# Designing a two-helix minibinder against a DUF3231 family protein

A single phenylalanine stands out on this target: it is the only aromatic residue in a site made mostly of small alanines, a few larger aliphatic side chains and a scattering of acids. The target is a DUF3231 family protein from Bacillus, and the binder is a 72-residue minibinder. Structures and binding outcomes alike are predicted by computer here; none of them is measured.

Target sequence: MLHYGEVFDIWSYLLAAQGAIASHQVFMNHTGDEDLKKFLESLIENDINSEIEELKTLLKVNGVALPPAPPERPVASIEDIPPGARINDAEIAAAVATGLAAGLVTCSQVMG

Starting binder sequence: MAKTLLTILKILERYLDENPDDEYINYSIGNALDVIIKIFDENEEESGDDPSSPKIMKTVRRIKRKIKENLQ

The predicted pose of the binder on its target:
């Protein structure tokens, strides 16, 4: 049913979505803003994971091997992060917002 | 995803409301909004399929107006 180009687009989106989990876990370790932290937690649990499962199913029914996933980032407290490696809340929220906009467009192109 | 994007936009707006004189915050959020606008403009057909897309753009334009006022 799917064309070769469509399979590649789906495979690539799944790879990116799995990477987004890892990056957002890093963001959760940085933020002290409770609203932003709950938002990131919900985004992973309710949106990104759901998309990943749909994409995995689509690749599986088309006989395509899944892309590799990066390792999950363990929970860490901000005190364990050196000051020069820290990302502030506004930077995190801005990056997440642009990623969501890109993902919304890409998901529409890939999922239909 | 559209509801999720609206939620993060509200968080960004709160950061502006809390820090109206912070040039870094105003420019940083403004940059992000400019990127979002460009993404939607370049993919108008795909972004237009989402029924929440006009609400997202209305929110983005409101926040940009606030940034412009803060920086004047």
């Amino acid at each position: 049913m799917l064309h070769y180009g469509e399979v590649f687009d789906i495979w690539s989106y799944l790879l990116a979505a799995q990477g987004a989990i890892a990056s957002h876990q890093v963001f959760m370790n940085h933020t002290g803003d409770e609203d932003l932290k709950k938002f990131l937690e919900s985004l992973i649990e309710n949106d990104i994971n759901s998309e990943i499962e749909e994409l995995k199913t689509l690749l599986k029914v088309n006989g395509v091997a899944l892309p590799p996933a990066p390792p999950e980032r363990p929970v860490a407290s901000i005190e364990d992060i050196p000051p020069g490696a820290r990302i502030n809340d506004a930077e995190i929220a801005a990056a997440v917002a642009t990623g969501l906009a890109a993902g919304l467009v890409t998901c529409s192109q890939v999922m239909g | 995803m559209a509801k999720t994007l609206l939620t993060i936009l509200k968080i960004l707006e709160r950061y502006l409301d809390e820090n109206p004189d912070d040039e870094y915050i105003n420019y940083s959020i403004g940059n992000a909004l400019d990127v979002i606008i460009k993404i939607f403009d370049e993919n108008e057909e795909e972004s237009g399929d989402d029924p929440s897309s006009p609400k997202i753009m209305k929110t983005v334009r409101r926040i940009k107006r606030k940034i412009k006022e803060n920086l004047q």

The phenylalanine is target F39. In the starting model, T4, T7, I8 and I11 on the binder's first helix all rest against it. Beside it runs the target's alanine-rich helix, from D89 to Q109. The binder's first helix meets it through L5, I8, L12 and Y15, and the second through A32, V35, I36, I39 and F40. Acidic residues lie around this greasy strip: binder R14 forms a salt bridge with target D33 and D35, and binder Y24 hydrogen-bonds to target E91.

Each mutant below is built on the running best, which at the outset is the starting design. A mutation is kept only if its mutant ranks better.

## 1. I36V with D50A

I36 sits mid-way along the second helix, against target A97, T98 and A101. D50, in the loop after that helix, only grazes target L104. The first mutation trims a branched aliphatic side chain slightly; the second removes a charge.

The mutant ranks level with the running best, which stays unchanged. V36 keeps T98 and A101 but loses A97, while A50 has no steady contact. Valine is still greasy and only a little smaller, which probably explains why so little changes.

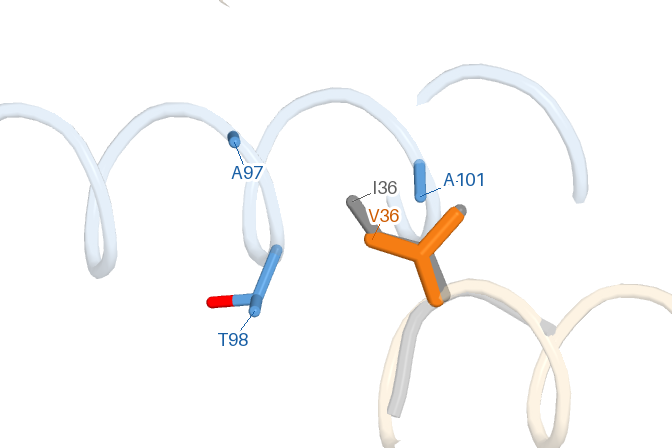
Close-up of I36V, with the old side chain in gray, the new one in orange and target residues A97, T98 and A101 in blue. Each close-up shows one of several predicted models, with close polar atoms joined by dashes; the description keeps to bonds found in a majority of the models.

## 2. I25A

I25 lies near the start of the second helix, at the edge of the interface, where it has a light contact with target A90. Alanine keeps the position nonpolar but removes most of the side chain.

This mutant ranks worse, and the mutation is dropped. A25 no longer has a steady contact with the target. The likely reason is lost size: alanine is too short to replace the greasy surface that isoleucine offers here.

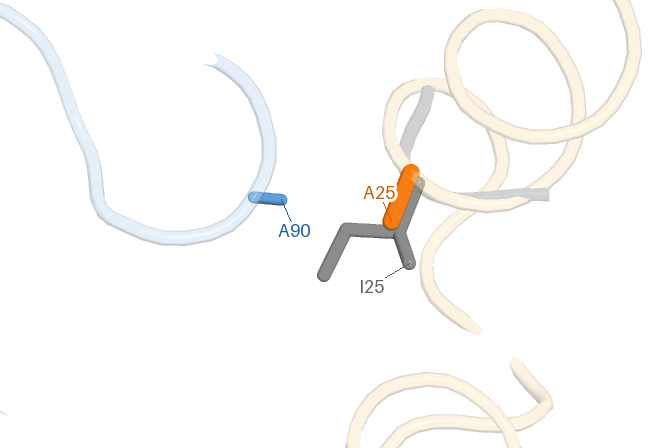
Close-up of I25A beside target residue A90.

## 3. L5F

L5, on the first helix, rests against target A97 and A101. Phenylalanine swaps its aliphatic side chain for a larger aromatic one.

Predicted binding is about the same, so L5 stays. F5 reaches further, touching L100 and L104 as well as A97 and A101, but T4 loses its contact with L100. The wider reach may simply be offset by that loss, though the contacts alone do not settle it.

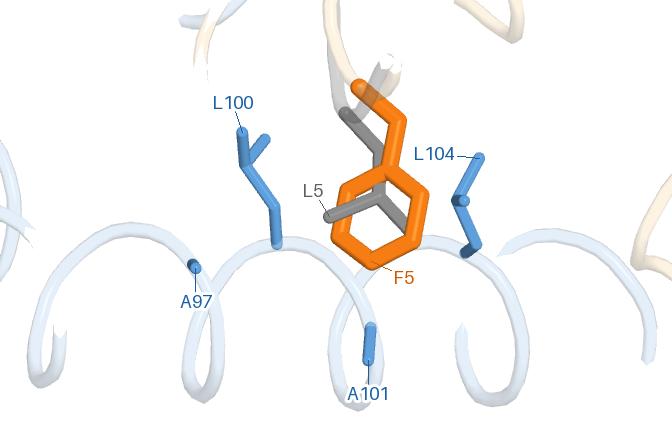
Close-up of L5F among target residues A97, L100, A101 and L104.

## 4. Y15L

Y15, towards the end of the first helix, hydrogen-bonds to target D33 and also lies against D89, A90 and A93. Leucine keeps a greasy side chain but gives up the ring and the hydroxyl.

Despite all that Y15 touches, the mutant is on a par with the running best, and tyrosine is retained. L15 keeps only D89 of the old contacts, while I8 picks up V96. The tyrosine's polar contact seems to be worth little in the prediction, perhaps because a nonpolar side chain also suits the neighbouring alanines.

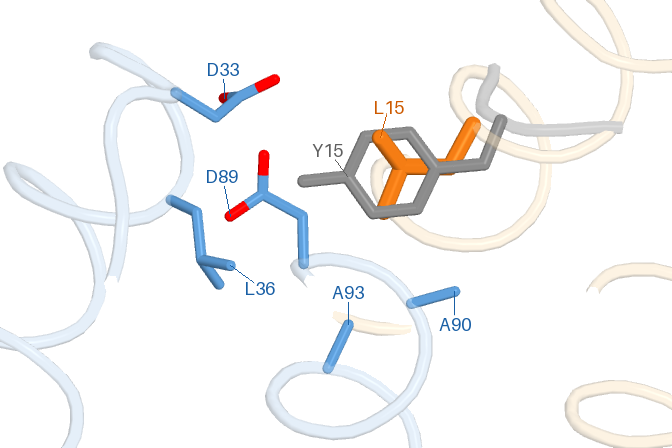
Close-up of Y15L near target residues D33, L36, D89, A90 and A93.

## 5. V35H with D49S

V35, on the second helix, rests against target T98. D49, in the following loop, has no steady contact. One mutation puts a polar ring in place of a small aliphatic side chain; the other swaps an acid for a small, neutral residue.

No clear change in predicted binding follows, and neither mutation is carried forward. H35 now only brushes T98, and S49 comes lightly near S108. Elsewhere, F40 gains L104 and P51 gains V105, while E46 loses Q109. These gains may make up for the weaker contact at T98, but the pair cannot be separated.

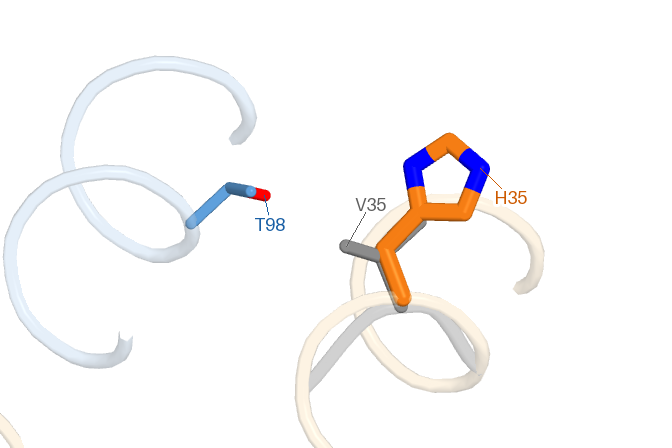
Close-up of V35H beside target residue T98.

## 6. D50E

D50 returns on its own, still with its slight contact to target L104. Glutamate keeps the negative charge and lengthens the side chain.

The mutant again matches the running best, and D50 remains. E50 shifts its light contact to S108, L5 gains L104, and E46 loses Q109. With charge preserved and only a marginal contact at stake, a flat result is unsurprising.

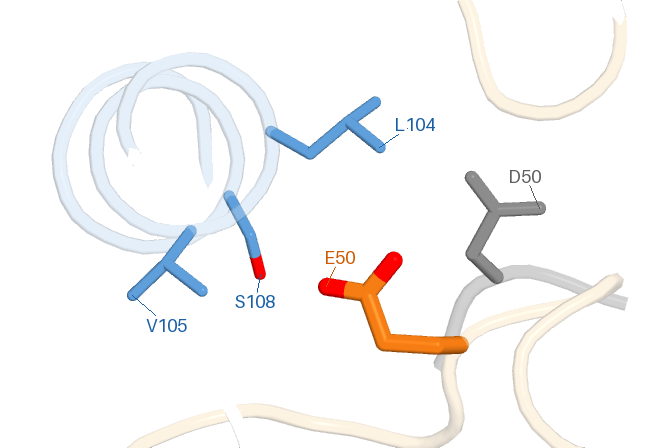
Close-up of D50E near target residues L104, V105 and S108.

## 7. A2P with I39L

A2, at the start of the first helix, grazes target L104. I39, on the second helix, rests against target A101, A102 and V105. Proline is a rigid residue, while leucine is the same size as isoleucine but branches differently.

This mutant ranks better and is predicted to strengthen binding, so both mutations enter the running best. P2 makes a fuller contact with L104, and L5 reaches L104 too. M1 gains D47, whereas L39 keeps the two alanines but gives up V105, and E46 loses Q109. More nonpolar contact around L104 may help, but the two mutations come together and neither can be given the credit.

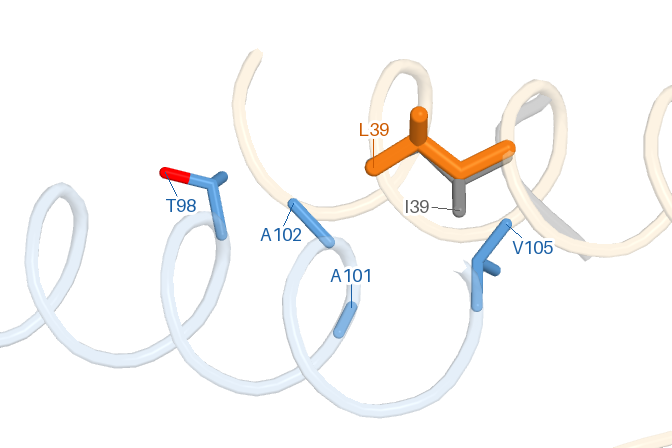
Close-up of I39L near target residues T98, A101, A102 and V105.

## 8. M1F with T7I

In the new running best, M1 touches target D47 and L104 from the binder's first position. T7, two turns further on, rests against F39. Both mutations raise the greasy bulk: an aromatic ring at one site, a larger aliphatic side chain at the other.

The mutant ranks far worse, a large predicted loss, and both mutations are discarded. F1 still touches D47 and L104 and adds E51; I7 still touches F39; T4 even gains a hydrogen bond to D47. But L5 loses L104 and F40 loses V105. The added bulk may disturb neighbouring contacts, though these modest losses do not fully explain so large a drop, and the pair leaves the culprit open.

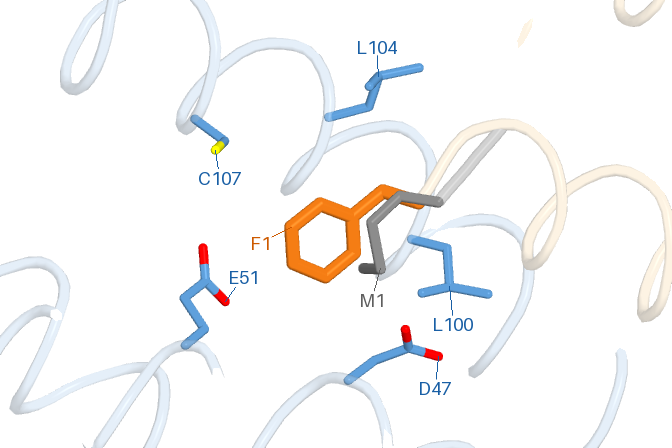
Close-up of M1F among target residues D47, E51, L100, L104 and C107.

## 9. L12N

L12 sits on the first helix against target A93 and A94. Asparagine is similar in size but polar.

The mutant ranks worse, and L12 is kept. N12's side chain hydrogen-bonds to the backbone of A93 and A94, and T4 gains a hydrogen bond to D47, yet contact with the A94 side chain is lost. The likely lesson is one of polarity: new hydrogen bonds do not repay the cost of placing a polar group against alanines.

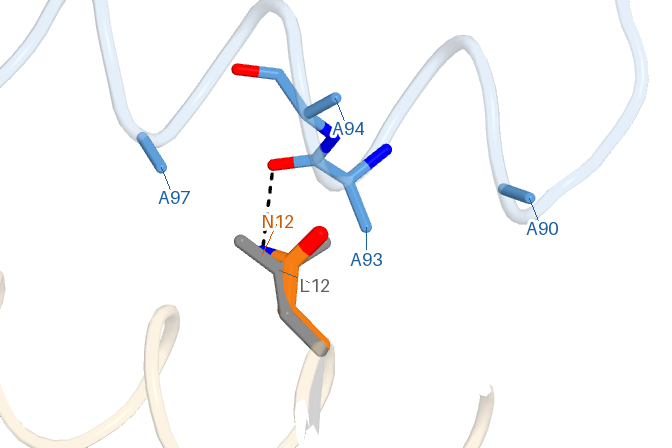
Close-up of L12N among target residues A90, A93, A94 and A97.

## 10. Y15L on the newer background

The same mutation is now tried with P2 and L39 in place. Y15 still hydrogen-bonds to target D33 and rests against D89, A90 and A93.

Once more the two designs rank about equally, and Y15 stays. L15 again keeps D89 alone. The repeat suggests that the earlier tolerance does not depend on the residues at positions 2 and 39.

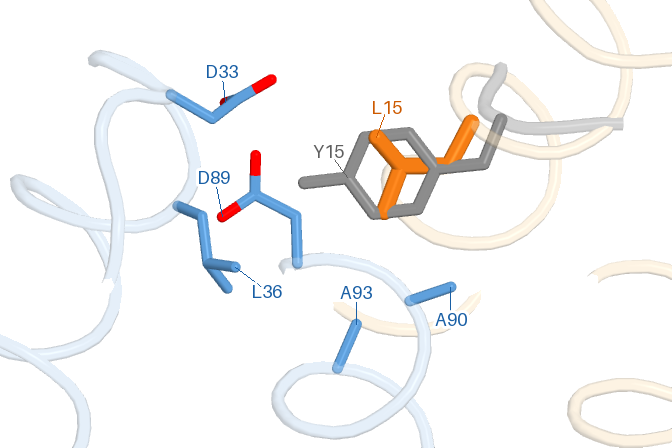
Close-up of Y15L in the newer background, near target residues D33, L36, D89, A90 and A93.

## 11. L5W with Y24R

L5 now touches target A97, A101 and L104. Y24, at the start of the second helix, hydrogen-bonds to target E91. Tryptophan brings a much larger aromatic side chain, and arginine brings a positive charge opposite an acid.

Predicted binding weakens, and neither mutation is kept. R24 does form a salt bridge with E91, and I11 gains D35. W5, however, touches L100 and A101 but loses A97 and L104, while M1, P2 and T4 each lose a contact. Tryptophan's size is a plausible cause, but the paired mutation prevents a firm verdict.

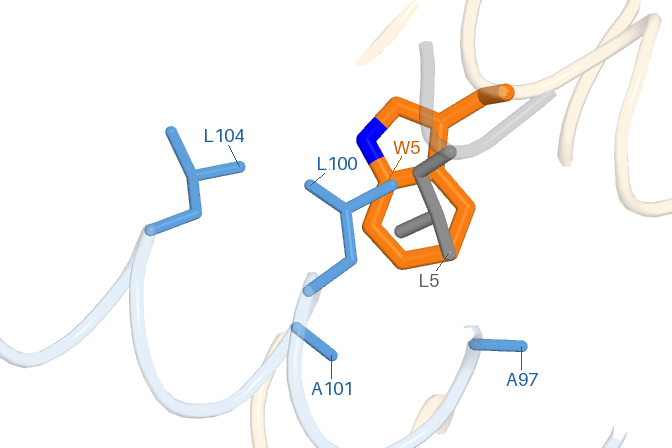
Close-up of L5W among target residues A97, L100, A101 and L104.

## 12. T7S

T7 rests against target F39. Serine keeps the hydroxyl and loses a methyl group.

The ranking barely moves, so threonine remains. S7 still touches F39; T4 gains a hydrogen bond to D47, while P2 loses L104. The change in size is small, which fits the small effect.

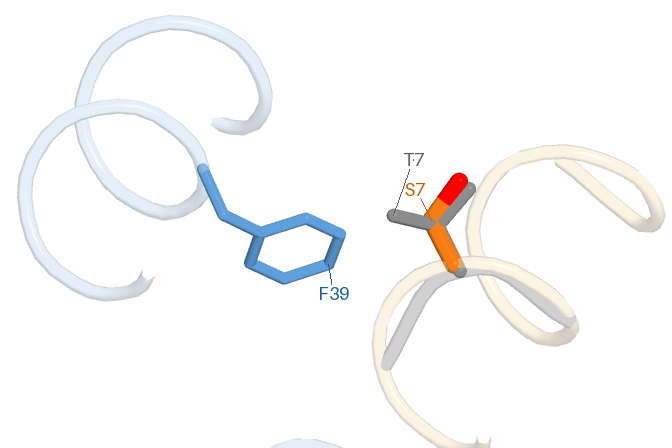
Close-up of T7S beside target residue F39.

## 13. Y15L with Y24H

Y15 has its familiar contacts with target D33, D89, A90 and A93, and Y24 its hydrogen bond to E91. Leucine replaces the first tyrosine and histidine the second.

The double mutant holds even with the running best, which keeps both tyrosines. L15 retains D89, H24 retains both the hydrogen bond and the contact with E91, and I11 gains D35. Histidine, also polar and aromatic, appears able to stand in for tyrosine beside this acid.

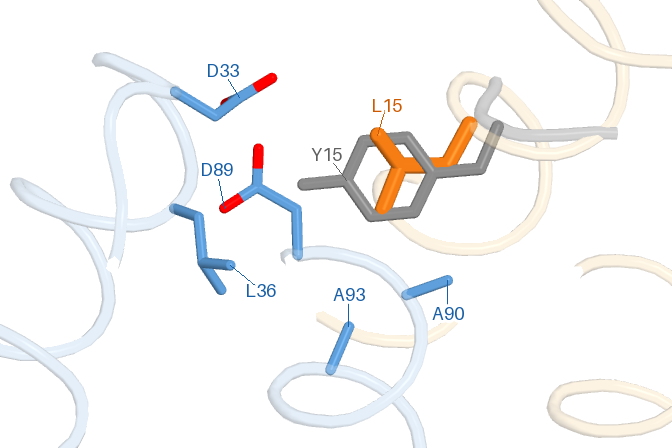
Close-up of Y15L from the double mutant, near target residues D33, L36, D89, A90 and A93.

## 14. S28T

S28, on the second helix, has only a slight contact with target A94. Threonine keeps the hydroxyl and adds a methyl group.

The mutant ranks better, with stronger binding predicted, and T28 joins the running best. Its contacts remain light but now spread over A90, E91 and A94. The extra methyl probably fills a little more space beside the alanines without sacrificing the polar group.

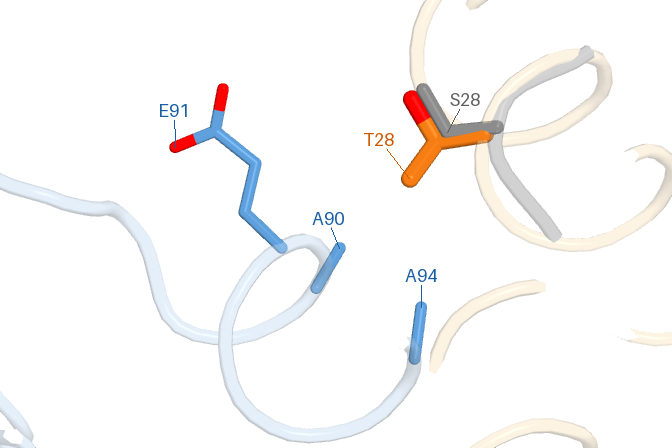
Close-up of S28T beside target residues A90, E91 and A94.

## 15. T7E

T7 still rests against target F39. Glutamate is longer and brings a negative charge.

Predicted binding is essentially unchanged, and T7 stays. E7 keeps its contact with F39. Its longer side chain may leave the charge free to face water, which would explain why an acid is tolerated beside an aromatic ring.

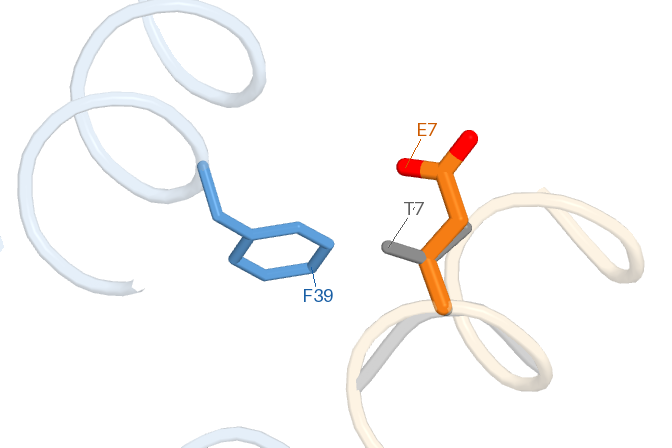
Close-up of T7E beside target residue F39.

## 16. M1I

M1 now rests against target L104 alone. Isoleucine is also nonpolar but shorter, and branched close to the backbone.

This mutant ranks worse, so methionine is kept. I1 still touches L104, but I8 loses L100. Methionine's longer, more flexible side chain may suit this end better, although the single lost contact is thin evidence.

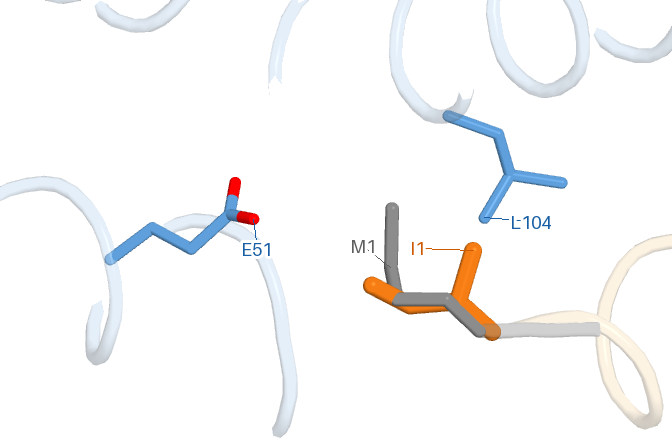
Close-up of M1I near target residues E51 and L104.

## The overall best and what this target wants

The overall best is the mutant from trial 14, which carries A2P, I39L and S28T. It ranks better than the starting design, and its interface is modelled with confidence.

Final binder sequence: MPKTLLTILKILERYLDENPDDEYINYTIGNALDVIIKLFDENEEESGDDPSSPKIMKTVRRIKRKIKENLQ

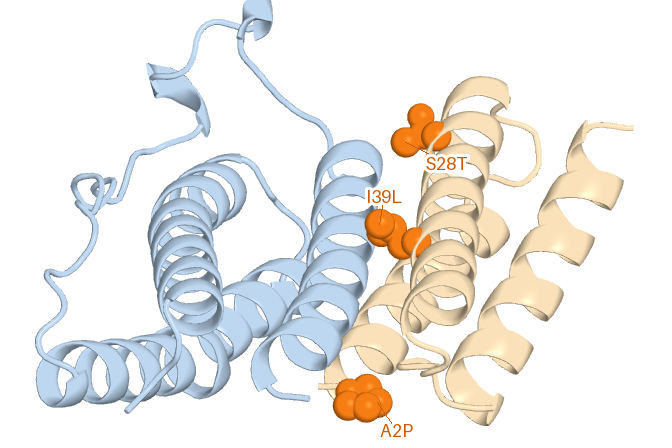
The whole final complex, with the target in pale blue, the binder in pale orange and the side chains that differ from the start as orange spheres.

The predictions favor a greasy core against the target's alanine-rich helix. Binder L12 needs a nonpolar side chain, since asparagine weakens predicted binding even with new hydrogen bonds. I25 needs more bulk than alanine supplies. Position 36 seems to accept valine as well as isoleucine, judging from a paired mutant. Position 28 favors threonine over serine, so a small gain in size at the edge of the alanines can pay.

Near L104, methionine is the better choice at position 1: isoleucine ranks worse alone, and phenylalanine ranks far worse alongside T7I. Leucine and phenylalanine serve about equally at position 5, while tryptophan is suspect but tested only with Y24R. A2P and I39L help as a pair, with their separate shares unknown.

Around F39, position 7 is forgiving: threonine, serine and glutamate rank alike, and isoleucine appears only in the poor pair with M1F. At the acidic edge, Y15 can become leucine without a clear penalty, and a polar aromatic residue at position 24 suits E91. The salt bridge from R14 to D33 and D35 is present throughout the design's interface but never tested by mutation, so keeping it is a sensible default, not a demonstrated need. What the predictions advise against is polarity in the alanine-facing core, cutting back its larger side chains, and assuming that each added contact brings stronger binding.